# Tuning a minibinder against a Hafnia paralvei LuxR-type protein

The target is an HTH luxR-type domain-containing protein from Hafnia paralvei.

Target sequence, possibly a single domain: MKKTTNLSYALSICAIEHKLSATELKIISFIANGVSLTEVSRITQRSIKTLSTHKRSAYVKIGVESDVGFIHYLYAINFILNEESPST

Starting binder: SGDYLQLFKAFNKFLKSSDEKEKERLAKRAIRLLHKLEKRPGLPEFLREFFREARKEIKKASKKKRNKVMKKFRQEFFENVERYGKELLKEAQ

Co-folded model of the target and the binder:
Amino acid sequence: MKKTTNLSYALSICAIEHKLSATELKIISFIANGVSLTEVSRITQRSIKTLSTHKRSAYVKIGVESDVGFIHYLYAINFILNEESPST
Amino acid sequence: SGDYLQLFKAFNKFLKSSDEKEKERLAKRAIRLLHKLEKRPGLPEFLREFFREARKEIKKASKKKRNKVMKKFRQEFFENVERYGKELLKEAQ
């Protein structure tokens, strides 16, 4: 059994809880890994304006107002997953 | 927190508890959450089938076997949520 929780698990919970689109999940996954919107724009070949719109839509669904708020949300999930894990 | 996190908490608290009355309440809570999640529209079929099976097996399990059953379905729940996220990201390509 995997004892450590990484961002992948937290992002999966975020997506299923808040019914994120595939595009929304992709964009916020880059943000969670510290990738700037400028670099995301280069990777995805989408405008920064389009990426910002998808990010904002995801944040509305999650109930956070900023990148800092989103990162805090993910840490809270990781904390729950780690603190609630039973010892074996 | 949402129903998915609440289900995860119920599994974990059950497995950490040594109080049989608390364990019974937590098992009933897990059963109710599994039923609620099974009913949600738009679920991939593998998740709907998982929730249905987990609810049936936990409800049916004797007190002696319930720890093993809860531990099994906690692990499978974690794996199925991870699968959901991975499959969703594939759609974004």

Every structure here, and every verdict on whether binding rises, falls or holds, is computed rather than measured.

## The binder's N-terminal end and helix 1

Does binding drop when the binder's Gly2 is mutated to Lys?

Prediction: Yes, it drops. Lys2, like the glycine, only grazes target Glu17 from its loop. Elsewhere, binder Arg40 comes close to target Lys19, and repulsion between these positive charges may contribute.

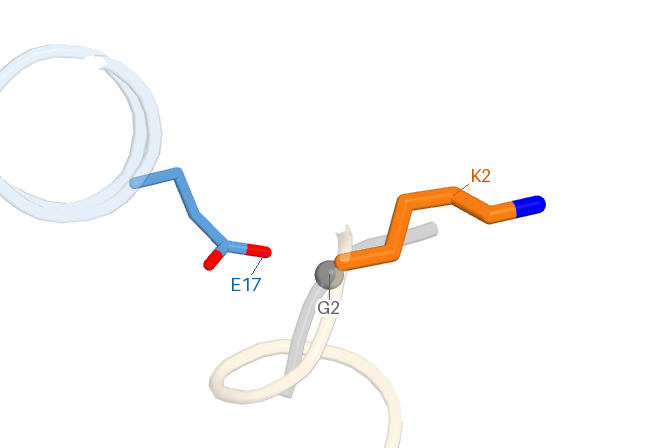
Gly2 to Lys near target Glu17, with the old side chain in gray, the new one in orange and target residues in blue. In every panel, a dashed line is a polar contact in that particular model; a bond that most other predictions lack is treated as absent in the text.

Is the Phe8 to Leu mutant better, worse or tied?

Prediction: Better. In helix 1, Phe8 rests against target Leu81, while Leu8 touches both Ile80 and Leu81. Binder Asn12 shifts its hydrogen bond from the backbone of target Glu84 to that of Ile80. Binder Lys16 trades a backbone hydrogen bond with target Glu83 for a salt bridge, and binder Leu5 loses touch with target Ile80.

The smaller, aliphatic side chain probably lets the helix settle more comfortably on this hydrophobic patch. This mutant becomes the running best.

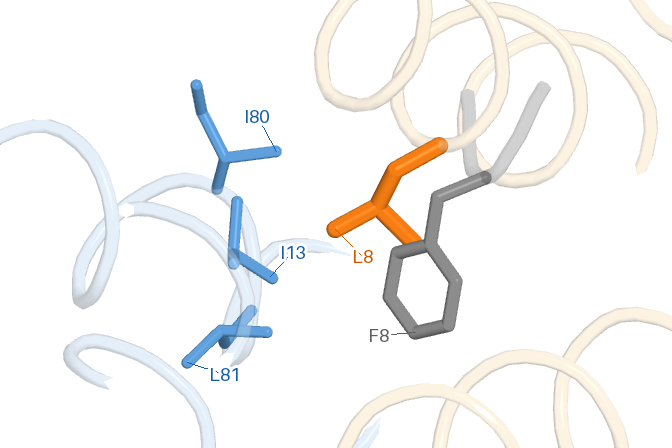
Phe8 to Leu, with target Ile13, Ile80 and Leu81.

## Around target Ile80 and Leu81

What is expected of Arg74 to Asn, relative to the running best?

Prediction: Binding is likely impaired. From helix 4, Arg74 donates a hydrogen bond to the backbone of target Leu81. Asn74 makes no lasting contact, probably because it is too short to bridge the gap.

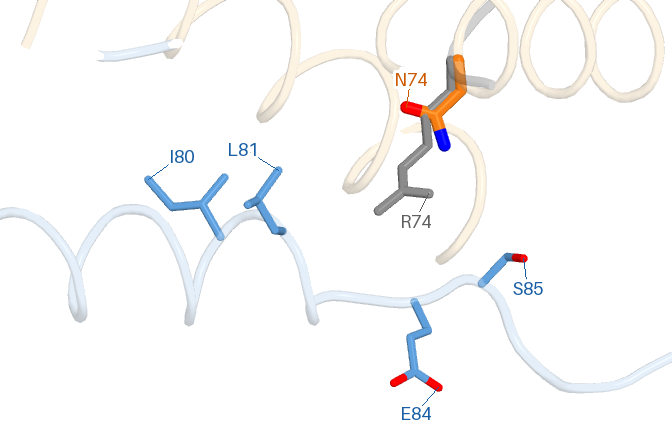
Arg74 to Asn, with target Ile80, Leu81, Glu84 and Ser85.

Would you agree that Leu8 to Val beats the running best?

Prediction: Disagree; it's about equal. Val8 keeps leucine's contacts with target Ile80 and Leu81, suggesting that either aliphatic side chain can cover the patch. Leu8 stays.

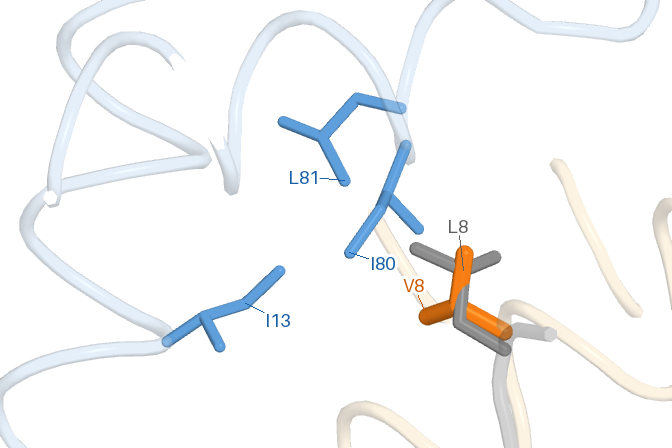
Leu8 to Val, with target Ile13, Ile80 and Leu81.

## The loop beside target Glu17

Does Gly2 to Lys help or harm now that Leu8 is in place?

Prediction: It harms. Lys2 lies against target Glu17, which glycine only skims, but forms no salt bridge. Binder Arg40 again approaches target Lys19, so the same repulsion may be at work.

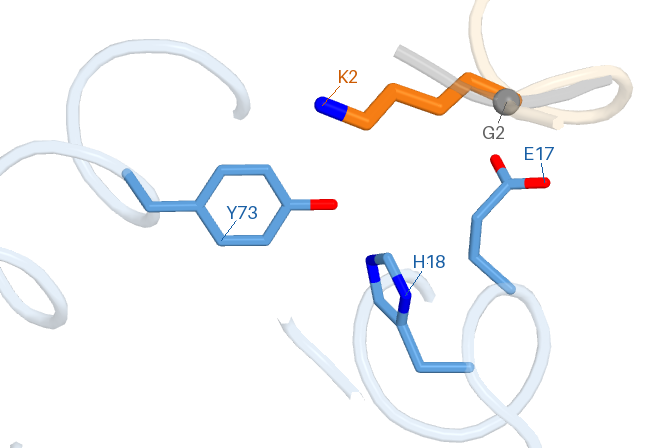
Gly2 to Lys, with target Glu17, His18 and Tyr73.

## Facing the target's C-terminal stretch

Does binding fall with Leu8 to Asp?

Prediction: Yes, it falls. Asp8 gives up target Ile80 and Leu81 and hydrogen-bonds to target Tyr9 instead. Binder Lys9 and Asn12 lose their hold on target Ile80, and the salt bridge from binder Lys16 to target Glu83 disappears.

New contacts form, including binder Phe78 with target Thr5 and binder Val81 with target Tyr9. They apparently cannot make up for placing a charge beside a hydrophobic patch.

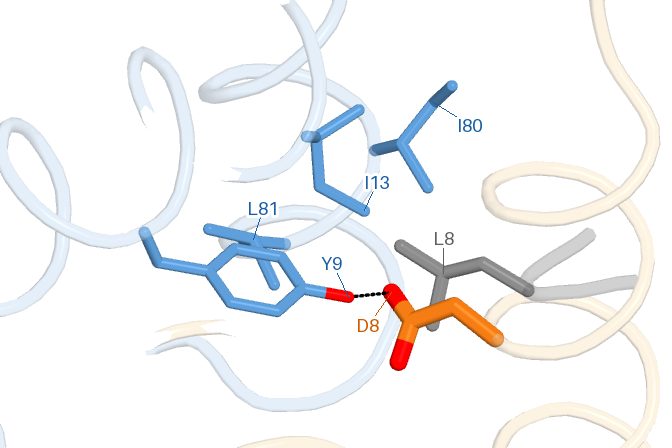
Leu8 to Asp, with target Tyr9, Ile13, Ile80 and Leu81.

How would you tag Leu15 to Val: better, worse or tie?

Prediction: Worse. Leu15, in helix 1, has no persistent contact with the target in the running best. Val15 brushes target Glu84, and binder Arg74 gains a contact there too. These changes do not explain the decline.

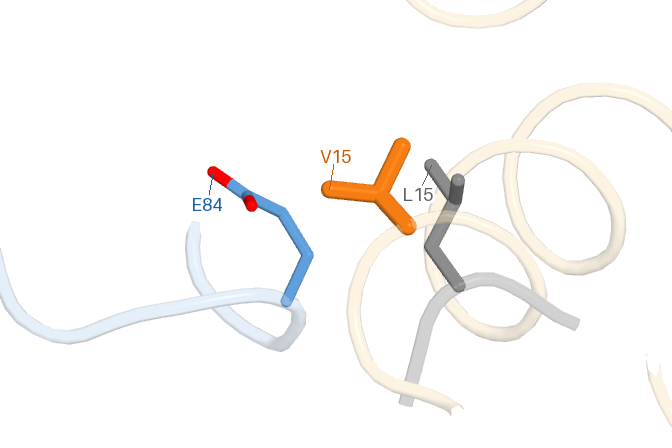
Leu15 to Val, with target Glu84.

How should Arg74 to Ile compare with the running best?

Prediction: Likely weaker. Isoleucine's side chain cannot make the hydrogen bond to the backbone of target Leu81, and it only skims target Glu84. Binder Asn12 gains a hydrogen bond to that glutamate's backbone, while binder Leu5 loses its backbone hydrogen bond with target Glu17. As with Asn74, the missing bond to Leu81 is a plausible cause.

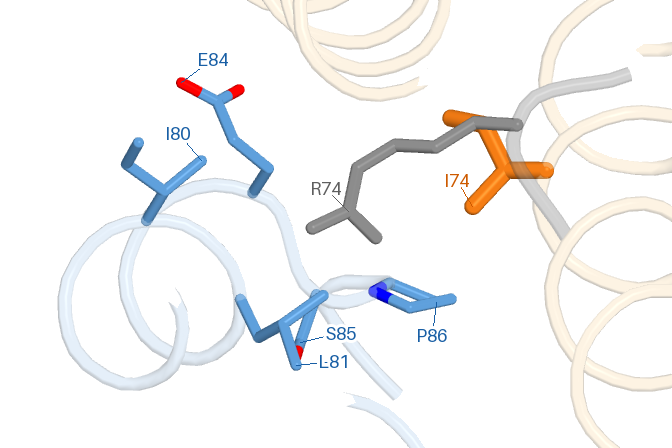
Arg74 to Ile, with target Ile80, Leu81, Glu84, Ser85 and Pro86.

## The start of helix 1

Suppose someone claims that Leu5 to Arg makes a better binder. Do you agree?

Prediction: Disagree; it binds worse. Leu5 nestles against target Ile13 and Ile77 and makes a backbone hydrogen bond with target Glu17. Arg5 retains only the Ile77 contact. A charged tip probably suits these isoleucines poorly, even with a glutamate nearby.

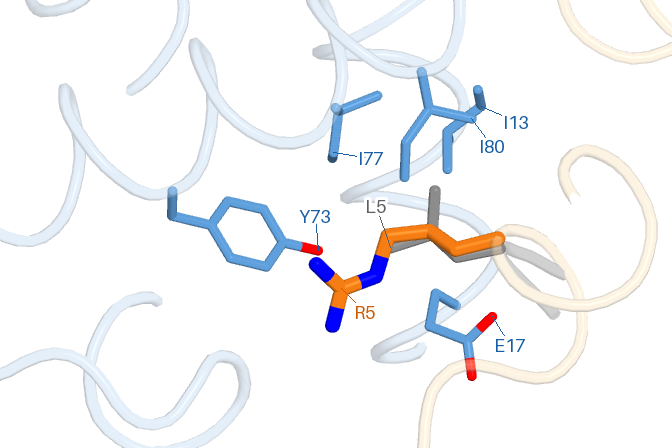
Leu5 to Arg, with target Ile13, Glu17, Tyr73, Ile77 and Ile80.

Plainly put, does Tyr4 to Arg help or harm?

Prediction: It harms, and by a large margin. Tyr4 lies against target Ile16 and Glu17 and makes a backbone hydrogen bond with the latter. With Arg4, the binder cannot be placed reliably on the target, so its new contacts are unknown. The broad aromatic ring may anchor this end of the helix in a way that flexible arginine cannot.

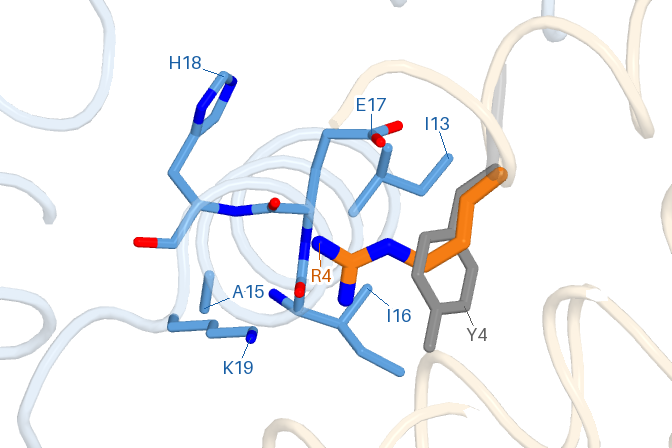
Tyr4 to Arg, laid onto the earlier design's pose, with target Ile13, Ala15, Ile16, Glu17, His18 and Lys19.

## Helix 4 against the target's N-terminal helix

Does Val81 to Met lower binding?

Prediction: No, it holds steady. Binder Val81 sits against target Ser12 and Ile13. The longer Met81 keeps Ile13, reaches target Ile16 and makes a backbone hydrogen bond with Ser12. The extra reach brings no clear benefit, so valine stays.

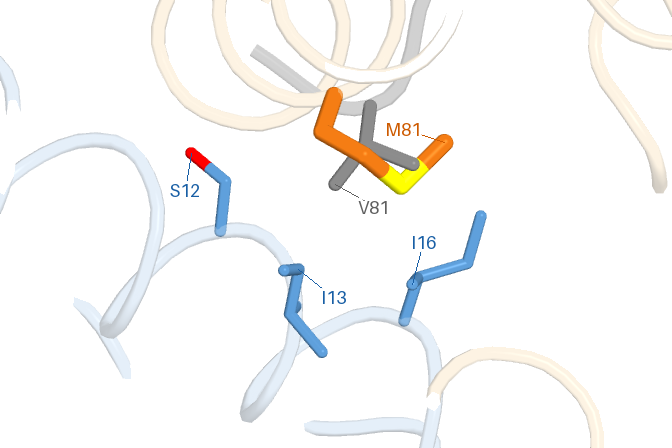
Val81 to Met, with target Ser12, Ile13 and Ile16.

Is Phe78 to Ile better, worse or a tie?

Prediction: Better. Both side chains touch target Tyr9 and Leu81, so the contacts alone do not explain the gain. Compact isoleucine may fit between them more easily than a rigid ring. The mutation joins Leu8 in the new running best.

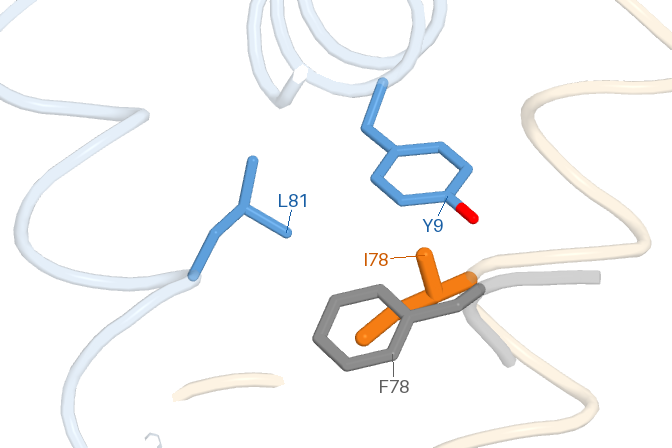
Phe78 to Ile, with target Tyr9 and Leu81.

## The edge near target Glu83 and Glu84

What is the outlook for Arg74 to His against the running best?

Prediction: Binding is likely reduced. Here Arg74 hydrogen-bonds to the backbone of target Leu81 and leans on target Glu84, while His74 keeps neither contact. Asparagine, isoleucine and histidine all lack arginine's length and dependable positive charge, and either could matter at this acidic edge.

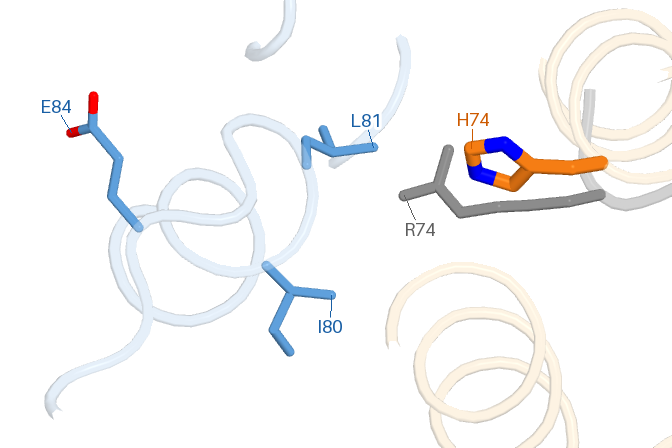
Arg74 to His, with target Ile80, Leu81 and Glu84.

Is it fair to say that Leu15 to Ile improves on the running best?

Prediction: No, it's about equal. Neither side chain holds a contact with the target. Since valine fared worse in the earlier background, side-chain bulk may matter here for the binder's own fold. Leucine stays.

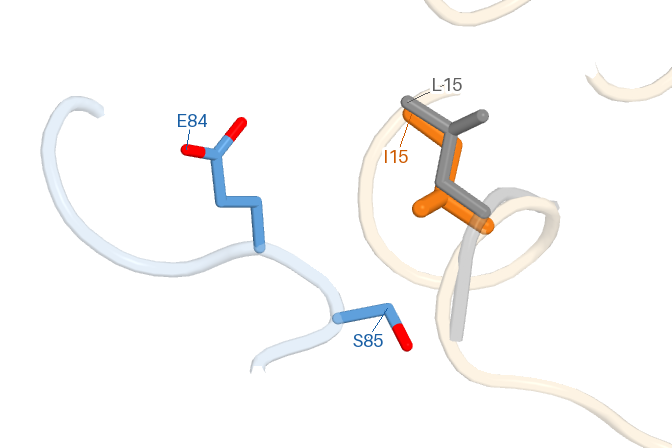
Leu15 to Ile, with target Glu84 and Ser85.

Does Asn12 to Asp help binding or hurt it?

Prediction: It hurts. Asn12 hydrogen-bonds to the backbone of target Ile80 and to target Glu83, against which it also rests. Asp12 is nearly the same shape, but lacks the donor group and brings a negative charge close to Glu83. Lost bonds and repulsion probably both contribute.

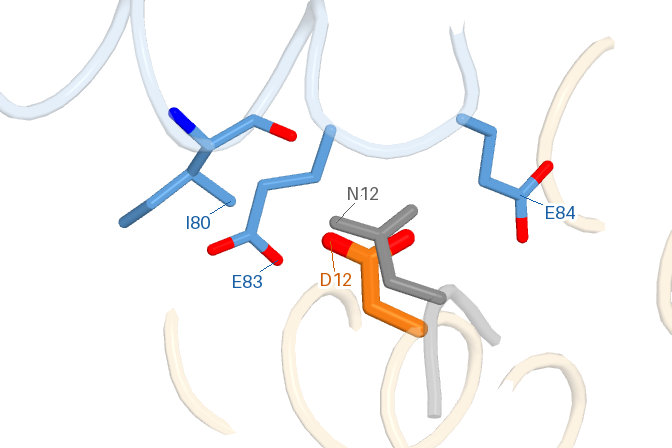
Asn12 to Asp, with target Ile80, Glu83 and Glu84.

## Helix 4 near target Ser12 and Leu25

Does binding drop with Gly85 to Ala?

Prediction: No, it stays about level. Binder Gly85 only grazes target Ser12 and Leu25, whereas alanine's methyl group sits against Ser12. Binder Val81 gains target Ile16, but binder Tyr84 loses target Ala15, and binder Leu88 loses target Ser21 and Leu25. The gains and losses may cancel, and glycine stays.

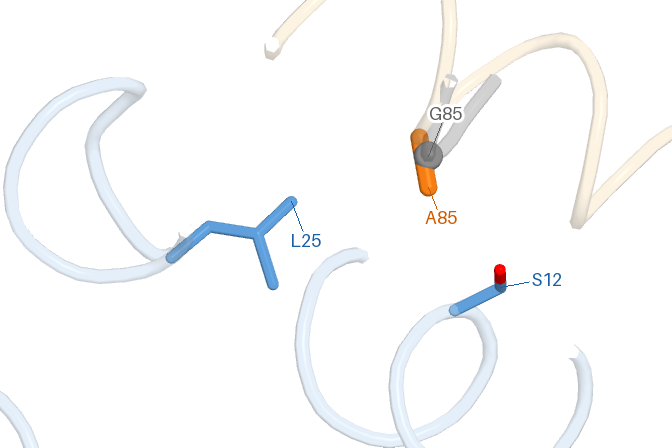
Gly85 to Ala, with target Ser12 and Leu25.

## What this target wants

The best design overall carries Phe8 to Leu and Phe78 to Ile. It is predicted to bind far better than the starting binder, with a confidently modelled interface.

Final binder: SGDYLQLLKAFNKFLKSSDEKEKERLAKRAIRLLHKLEKRPGLPEFLREFFREARKEIKKASKKKRNKVMKKFRQEFIENVERYGKELLKEAQ

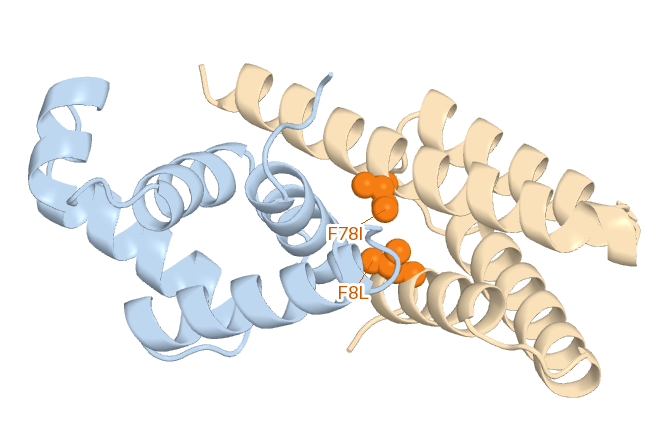
The final complex, with the target in pale blue, the binder in pale orange and the side chains that differ from the start as orange spheres.

The predictions favor a hydrophobic center built from moderately sized aliphatic side chains. That means leucine or valine at binder position 8 against target Ile80 and Leu81, and isoleucine at binder position 78 against target Tyr9 and Leu81. Binder position 81 accepts valine or methionine beside target Ile13. At the start of helix 1, keep the binder's aromatic Tyr4 on target Ile16 and Glu17, and its Leu5 on target Ile13 and Ile77.

At the acidic edge, the models favor hydrogen-bond donors and positive charge. Binder Asn12 and Arg74 reach the backbone of target Ile80 and Leu81, respectively, and binder Lys16 pairs with target Glu83. Binder Tyr84, Leu88, Leu89 and Ala92 extend the interface across target Ala15, Ile16, Ala22, Leu25 and Lys26, though these binder positions and Lys16 remain untested.

In the binder, the predictions argue against arginine at position 5 and especially at 4, aspartate at 8 or 12, lysine at 2, valine at 15 and shorter replacements for Arg74.